# Interface mutations in a minibinder against elongation factor Tu

A tryptophan on a β-strand marks this site on elongation factor Tu from Streptosporangiaceae. The site also takes in other strand residues and loops bearing arginine, serine and threonine. The binder is a helical protein of 91 residues.

Target sequence: MAANVKVRALITLLPPEEGGLPRPLPSRTRSLVVRGRHREGHEMHSRPFSAAISTDDEQPLSPGDRDHVVTIVLHDAEALHYLRPGEDFQLWCGHEVGSGVVSRRVLV

Starting binder sequence: SEEERLRRLAETLLATLKIDLARIAAGKKRGVKNLATLFSKKQVSDAKAAFAEINDKVVASEEHFSDSFTDLFAKLSVHYHLFYENVVKHQ

Co-folded model of the target and the binder:
């Protein structure tokens, strides 16, 4: 099986009045696209990845969430270049609905 | 059923977006500066409307859709956001 990219992250979701999700997503969701950035030479590259996102506390992903701990699984090895420890990323659902940061440490 | 209707819409849009992204790639290779010029306003508005309908229904009740449809939607979403970045965002 090709390696899955798996990262731990803290995500923050915009409230609905700021363009965020209209209602919560389940604690395991594939409805969000992760948009990461990768510096290569002088250029910053950005691309979307499909993702499975799971909350560590098994609570829904709610609009307005701040620093909700999640595990993100991406089935594209190239995601390793875009989702490095400490790096920011965007969460999209038709438009940007939130953001996150990849954990700098392994959580056990 | 609603899922069957949305699946047909999603499959049609995905096929269209694959063609559109290939056209974008060709335009980039030829040095086209404004990639939005490769598409009519109607093509762009139709793609936006189709994606919005599917996306709104999925976000409202993701748990009610089969895994096969959710996989299709995930693929569709990535293709749409690539199209959006190159065409819709820059209009």
């Amino acid at each position: 099986m090709a390696a899955n990219v798996k990262v731990r992250a803290l995500i923050t979701l915009l409230p609905p009045e700021e363009g965020g999700l209209p209602r919560p997503l389940p604690s395991r969701t594939r409805s969000l696209v992760v948009r990461g950035r990768h510096r290569e030479g002088h250029e910053m590259h950005s691309r979307p990845f499909s993702a499975a996102i799971s909350t560590d506390d098994e609570q829904p992903l709610s609009p307005g969430d701040r620093d909700h701990v999640v595990t993100i699984v991406l089935h594209d090895a190239e995601a390793l270049h875009y989702l490095r420890p400490g790096e920011d990323f965007q969460l999209w659902c038709g438009h940007e609905v939130g953001s996150g940061v990849v954990s700098r440490r392994v959580l056990v | 059923s609603e899922e069957e209707r949305l699946r047909r819409l999603a499959e049609t849009l995905l096929a269209t977006l694959k063609i559109d992204l290939a056209r974008i790639a060709a335009g980039k290779k030829r040095g086209v500066k404004n990639l939005a010029t490769l598409f009519s306003k109607k093509q762009v508005s139709d793609a936006k409307a189709a994606f919005a309908e599917i996306n709104d229904k999925v976000v409202a009740s993701e748990e009610h859709f089969s895994d096969s449809f959710t996989d299709l939607f995930a693929k569709l979403s990535v293709h749409y956001h690539l199209f959006y970045e190159n065409v819709v965002k820059h209009q």

Nothing here is measured: all structures and effects on binding are computed predictions.

In the starting complex, binder helix 3 runs past target Arg30, Pro48 and Trp92, helix 2 meets target Cys93, and Glu62 in the connecting loop hydrogen-bonds to target residues 29–31. Each candidate is made from the best design so far, called the parent, and compared with it.

## 1. T70E/V78S

T70E/V78S is predicted to bind far more loosely than the parent. Binder Thr70 originally rests against target Arg30, and binder Val78 against target Phe49 and Ser50. The candidate cannot be placed reliably, so its contacts are unknown. Serine plausibly gives up useful nonpolar packing, but either mutation could be responsible. Neither is kept.

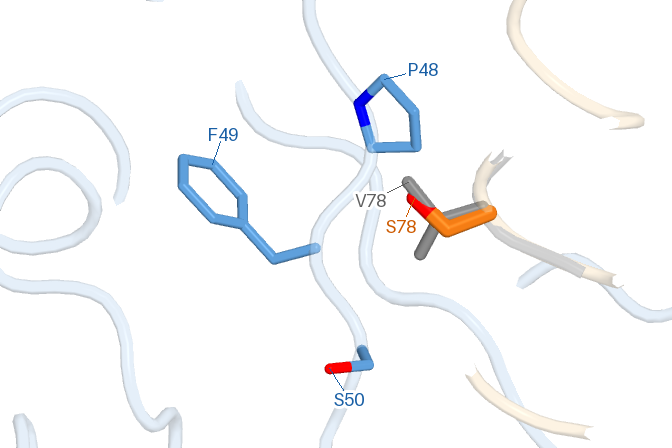
V78S near target Pro48, Phe49 and Ser50, with the candidate overlaid on the parent's pose (old side chain gray, new orange, target residues blue). Only one of the repeated predictions is pictured each time, with dashes for its possible hydrogen bonds; only those that persist from model to model count as bonds in the text.

## 2. S77A/Y84H

The binder bearing S77A/Y84H outperforms the parent in the prediction. Binder Ala77 retains the serine's light contact with target Val33 and also brushes target Trp92. Binder His84 lies against that tryptophan as the tyrosine did, and binder Tyr80 now joins it. Together the mutations may let helix 3 settle better around the indole ring. Both are carried forward.

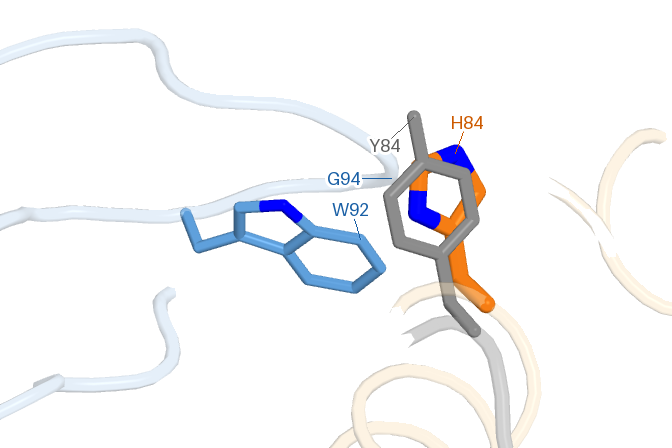
Y84H beside target Trp92 and Gly94.

## 3. R23K/A74G

The modelled R23K/A74G complex is less tight than the parent's. Binder position 23 has no stable target contact with either side chain. Binder Ala74 grazes target Arg30 and Ser50, whereas glycine reaches only Ser50, and binder Val78 loses contact with target Val33. Glycine's flexibility may unsettle helix 3, although its effect is not isolated. The parent stands.

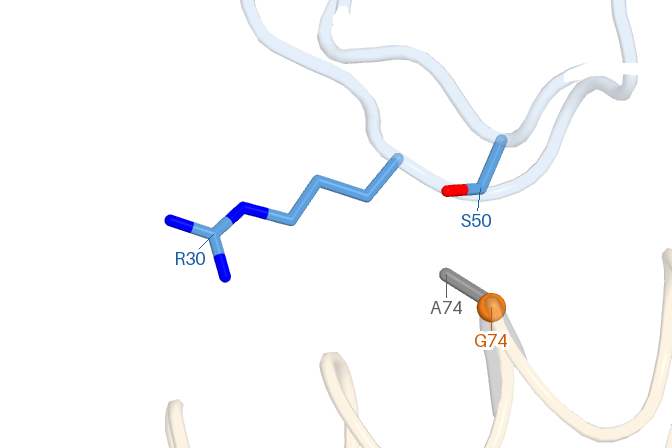
A74G beside target Arg30 and Ser50.

## 4. H81P/H84Y

H81P/H84Y is expected to make the binder far less potent at binding. Binder His81 touches target Arg35, Pro48 and Trp92, of which proline keeps only Trp92. The restored binder Tyr84 still meets that tryptophan, but binder Glu62, Phe73 and Tyr80 lose packing, while Phe51 gains some. Proline lacks a backbone amide hydrogen and probably distorts helix 3. Both mutations are dropped.

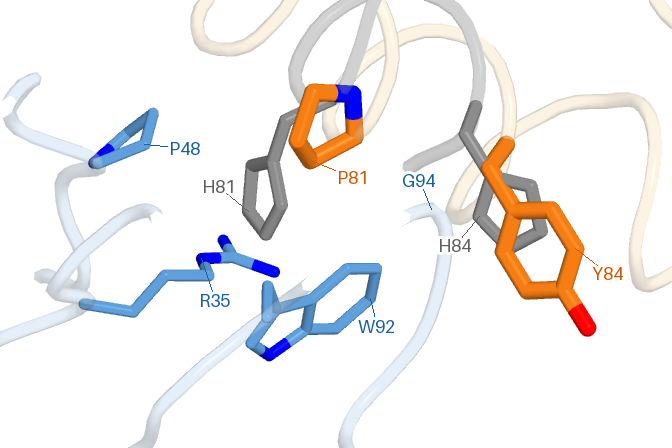
H81P/H84Y with target Arg35, Pro48, Trp92 and Gly94.

## 5. A74G/A77N

The prediction for A74G/A77N is severely impaired binding. Binder Asn77 hydrogen-bonds to the backbone of target Ser31 and presses against target Val33. However, binder Gly74 again loses target Arg30, and binder Tyr80 leaves target Trp92. A larger polar residue next to a more flexible helical turn may cost more than the new bond returns. The parent is retained.

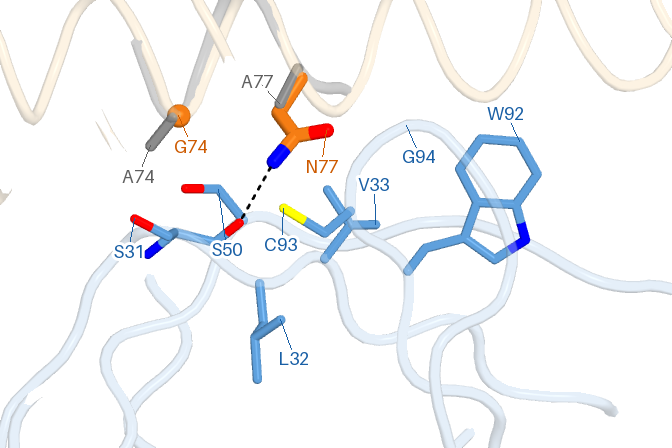
A74G/A77N with target residues including Ser31, Val33, Ser50 and Trp92.

## 6. R23K/T70M

R23K/T70M is computed to favor binding. Binder Lys23 makes no lasting target contact, while Met70 takes over the threonine's place against target Arg30. Binder Asn55 also regains its packing and backbone hydrogen bond with target Cys93. Methionine is the likelier contributor, since its flexible nonpolar chain can follow the arginine's aliphatic stem, but it is not tested alone. Both mutations enter the parent.

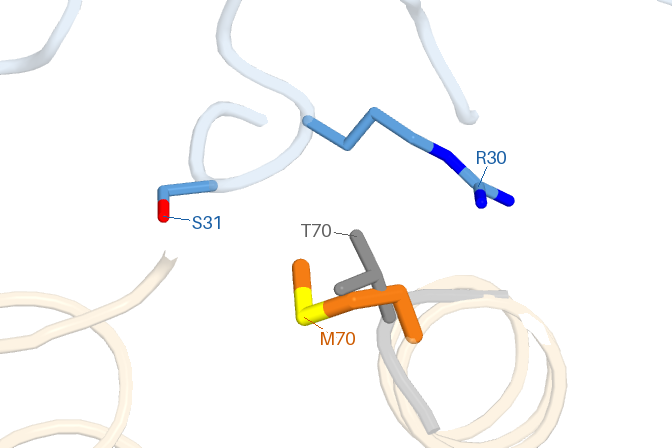
T70M beside target Arg30 and Ser31.

## 7. F51Y/H81N

F51Y/H81N is predicted to bind more tightly than the parent. Binder Phe51 only skims target Gly94, whereas tyrosine lies against target Trp92. Binder Asn81 preserves the histidine's contacts with target Arg35, Pro48 and Trp92 and adds a hydrogen bond to Arg35, a natural donor for its amide oxygen. These gains appear to outweigh losing binder Glu85's salt bridge to that arginine and binder Val59's contact with target Pro22. This candidate becomes the parent.

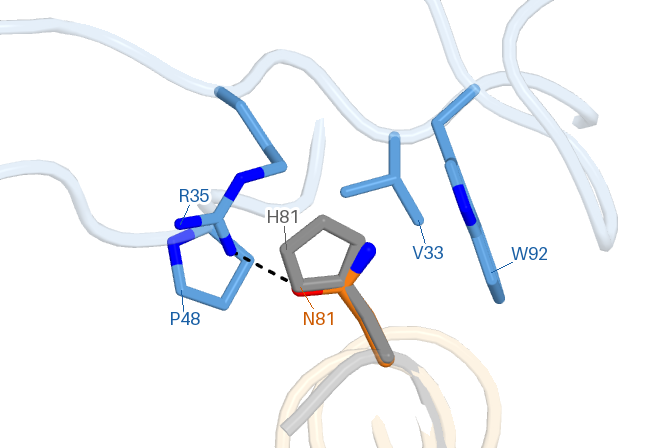
H81N among target Val33, Arg35, Pro48 and Trp92.

## 8. E62Q/N81W

The binder bearing E62Q/N81W underperforms the parent in the model. Binder Gln62 still hydrogen-bonds to target Thr29 and Ser31, but its backbone partner changes from target Arg30 to Arg28. Binder Trp81 extends to target Ser46 and forfeits the hydrogen bond to target Arg35. Broader contact apparently fails to compensate for the lost charge, the lost bond, or both. Neither mutation is kept.

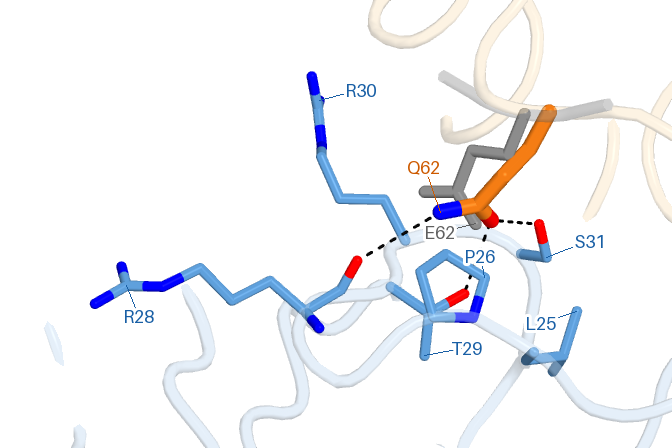
E62Q against the target loop, including Arg28, Thr29, Arg30 and Ser31.

## 9. V59L/F73K

The modelled V59L/F73K complex is about as tight as the parent's. Binder Leu59 replaces several glancing contacts with packing against target Cys93 and a hydrogen bond from its backbone to target Arg23. Binder Lys73 meets target Ser31 more lightly than phenylalanine does, and binder Asn55 loses its bond to target Cys93. Gains and losses may cancel, and the parent is unchanged.

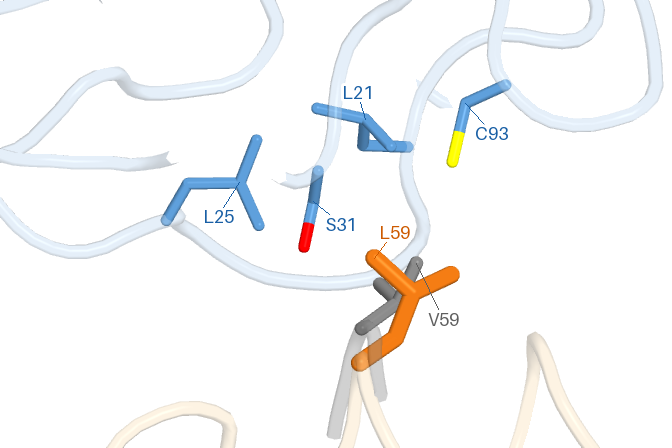
V59L near target Leu21, Leu25, Ser31 and Cys93.

## 10. F73L/L82F

F73L/L82F is expected to weaken binding. In the parent, binder Phe73 covers target Ser31 and binder Leu82 meets target Pro48. Neither replacement holds a stable contact, and binder Asn55 loses its hydrogen bond. Both positions remain hydrophobic, which suggests that side-chain shape matters. The pair is discarded.

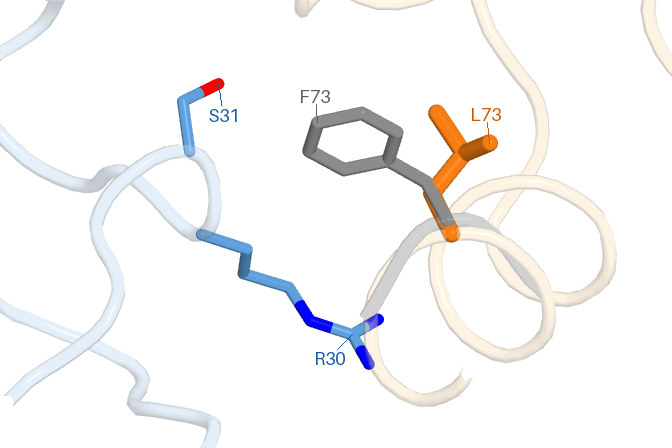
F73L near target Arg30 and Ser31.

## 11. D20Y/N81H

The prediction for D20Y/N81H is impaired binding. Binder position 20 stays out of regular contact with the target. Binder His81 keeps the asparagine's partners, including the hydrogen bond to target Arg35, and binder Glu85 recovers its salt bridge, while Asn55 loses its bond to target Cys93. These contacts do not clearly explain the decline. The parent stands.

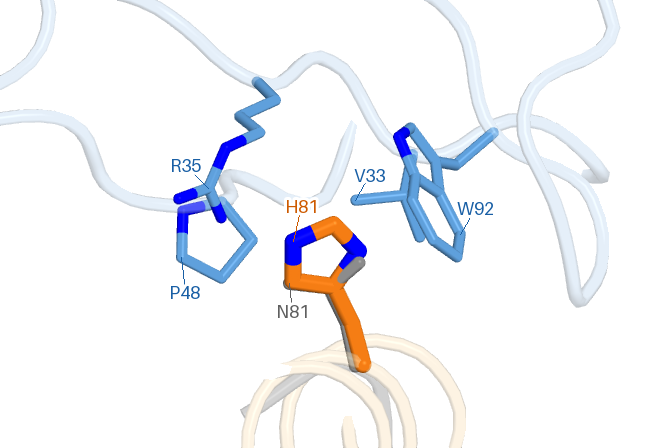
N81H among target Val33, Arg35, Pro48 and Trp92.

## 12. E62W/V78M

E62W/V78M is computed to be strongly unfavorable. In the parent, binder Glu62 hydrogen-bonds to target Thr29, Ser31 and the Arg30 backbone, and binder Val78 fits against target Pro48, Phe49 and Ser50. No dependable binding mode emerges for the candidate. Tryptophan cannot reproduce a carboxylate's bonds, and methionine may crowd the strand, but their effects cannot be separated. Both are dropped.

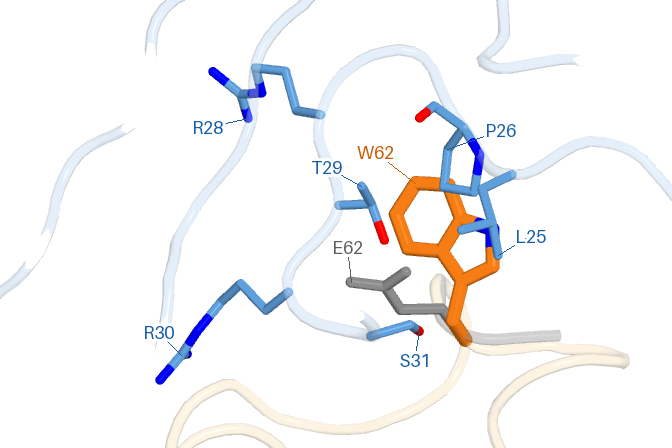
E62W overlaid on the parent's pose, with target residues including Thr29, Arg30 and Ser31.

## 13. A60E/E62D

A60E/E62D is predicted to bind far more loosely than the parent. The binder shifts on the target, and neither new side chain finds a steady partner. Binder Ala60's light touch on target Arg23 disappears, as do binder Glu62's hydrogen bonds. Aspartate's shorter reach, the added charge at position 60, or their combination may dislodge this segment. The parent is retained.

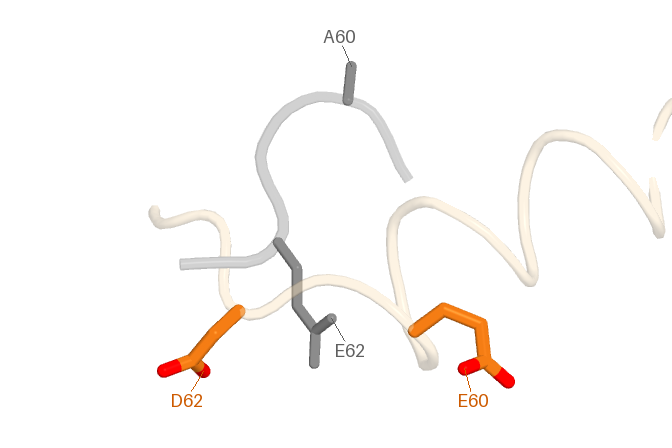
A60E/E62D with the parent overlaid on the new pose and no target residue near enough to draw.

## 14. N55F/M70R

The binder bearing N55F/M70R falls short of the parent in the prediction. Binder Phe55 touches target Cys93 but cannot hydrogen-bond to it, and binder Tyr51 leaves target Trp92. Binder Arg70 bonds to the backbone of target Arg28 while bringing its positive charge close to target Arg30. Repulsion and the lost contacts may both contribute. Neither mutation is kept.

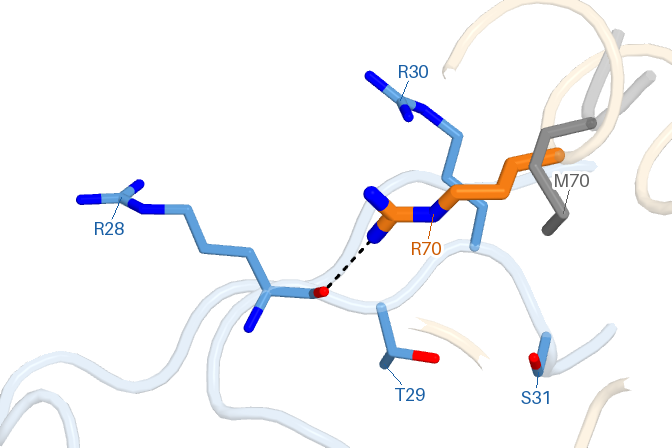
M70R beside target Arg28, Thr29, Arg30 and Ser31.

## 15. E62D/Y80F

The modelled E62D/Y80F complex is less tight than the parent's. Here binder Asp62 does bond to target Thr29 and Ser31, so aspartate need not detach the loop, but it misses the backbone of target Arg30. Binder Phe80 stays against target Trp92. The cost may lie in the missing backbone bond or the missing tyrosine hydroxyl. The pair is discarded.

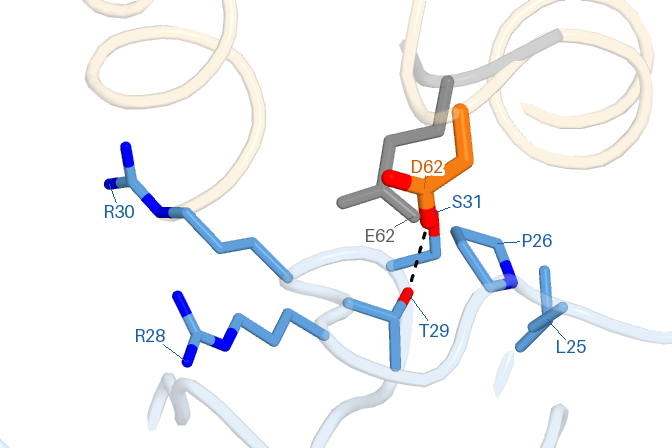
E62D against the target loop, including Pro26, Thr29, Arg30 and Ser31.

## 16. M70W/L82Y

M70W/L82Y is expected to reduce binding potency. Binder Trp70 still lies against target Arg30, but binder Tyr82 only grazes target Pro48, where leucine sits closely. As with phenylalanine in candidate 10, an aromatic ring seems a poor fit at position 82, although the rigid tryptophan could also contribute. The parent stands.

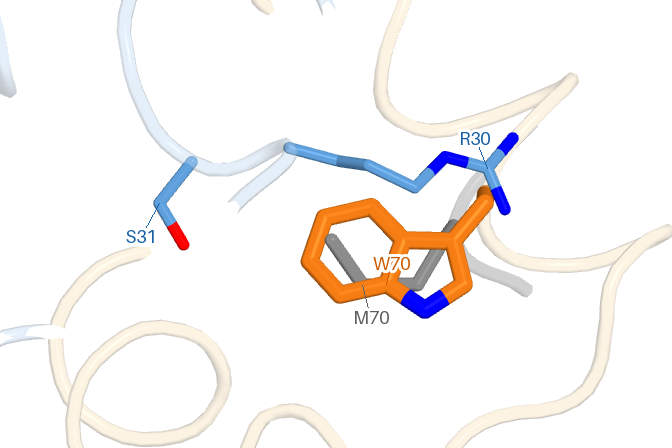
M70W beside target Arg30 and Ser31.

## The best design and what the target favors

The best design is candidate 7, which carries R23K/F51Y/T70M/S77A/H81N/Y84H. It is predicted to bind far better than the starting design, and its interface is modelled with confidence.

Final binder sequence: SEEERLRRLAETLLATLKIDLAKIAAGKKRGVKNLATLFSKKQVSDAKAAYAEINDKVVASEEHFSDSFMDLFAKLAVHYNLFHENVVKHQ

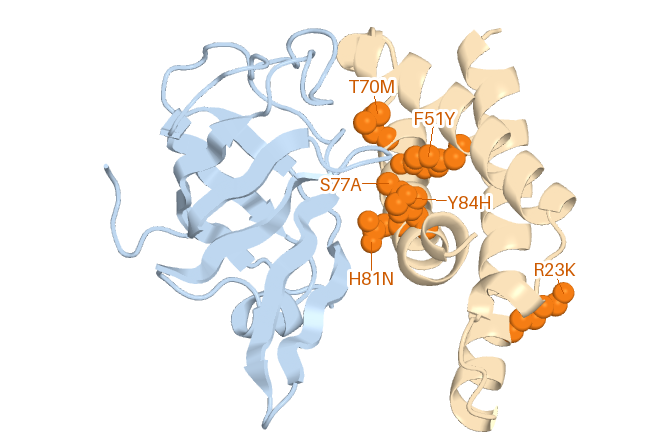
The whole final complex, with the target pale blue, the binder pale orange and side chains that differ from the start as orange spheres.

The predictions favor surrounding target Trp92 with binder Tyr51, Tyr80, Asn81 and His84, with a small alanine nearby at 77. The compact, polar Asn81 also bonds to target Arg35. At target residues 29–31, they favor the reach and hydrogen-bond acceptors of binder Glu62, supported by flexible, nonpolar Met70, aromatic Phe73 and a salt bridge from Asp71 to target Arg30. The branched aliphatic binder residues Val78 and Leu82 suit the strand around target Pro48, and binder Asn55 supplies an amide for the backbone of target Cys93.

Because the mutations come in pairs, individual preferences remain inferences. The predictions disfavor binders that introduce proline or glycine into helix 3, replace Glu62 or Val78, put an aromatic ring at 82, or place a charged residue at 70.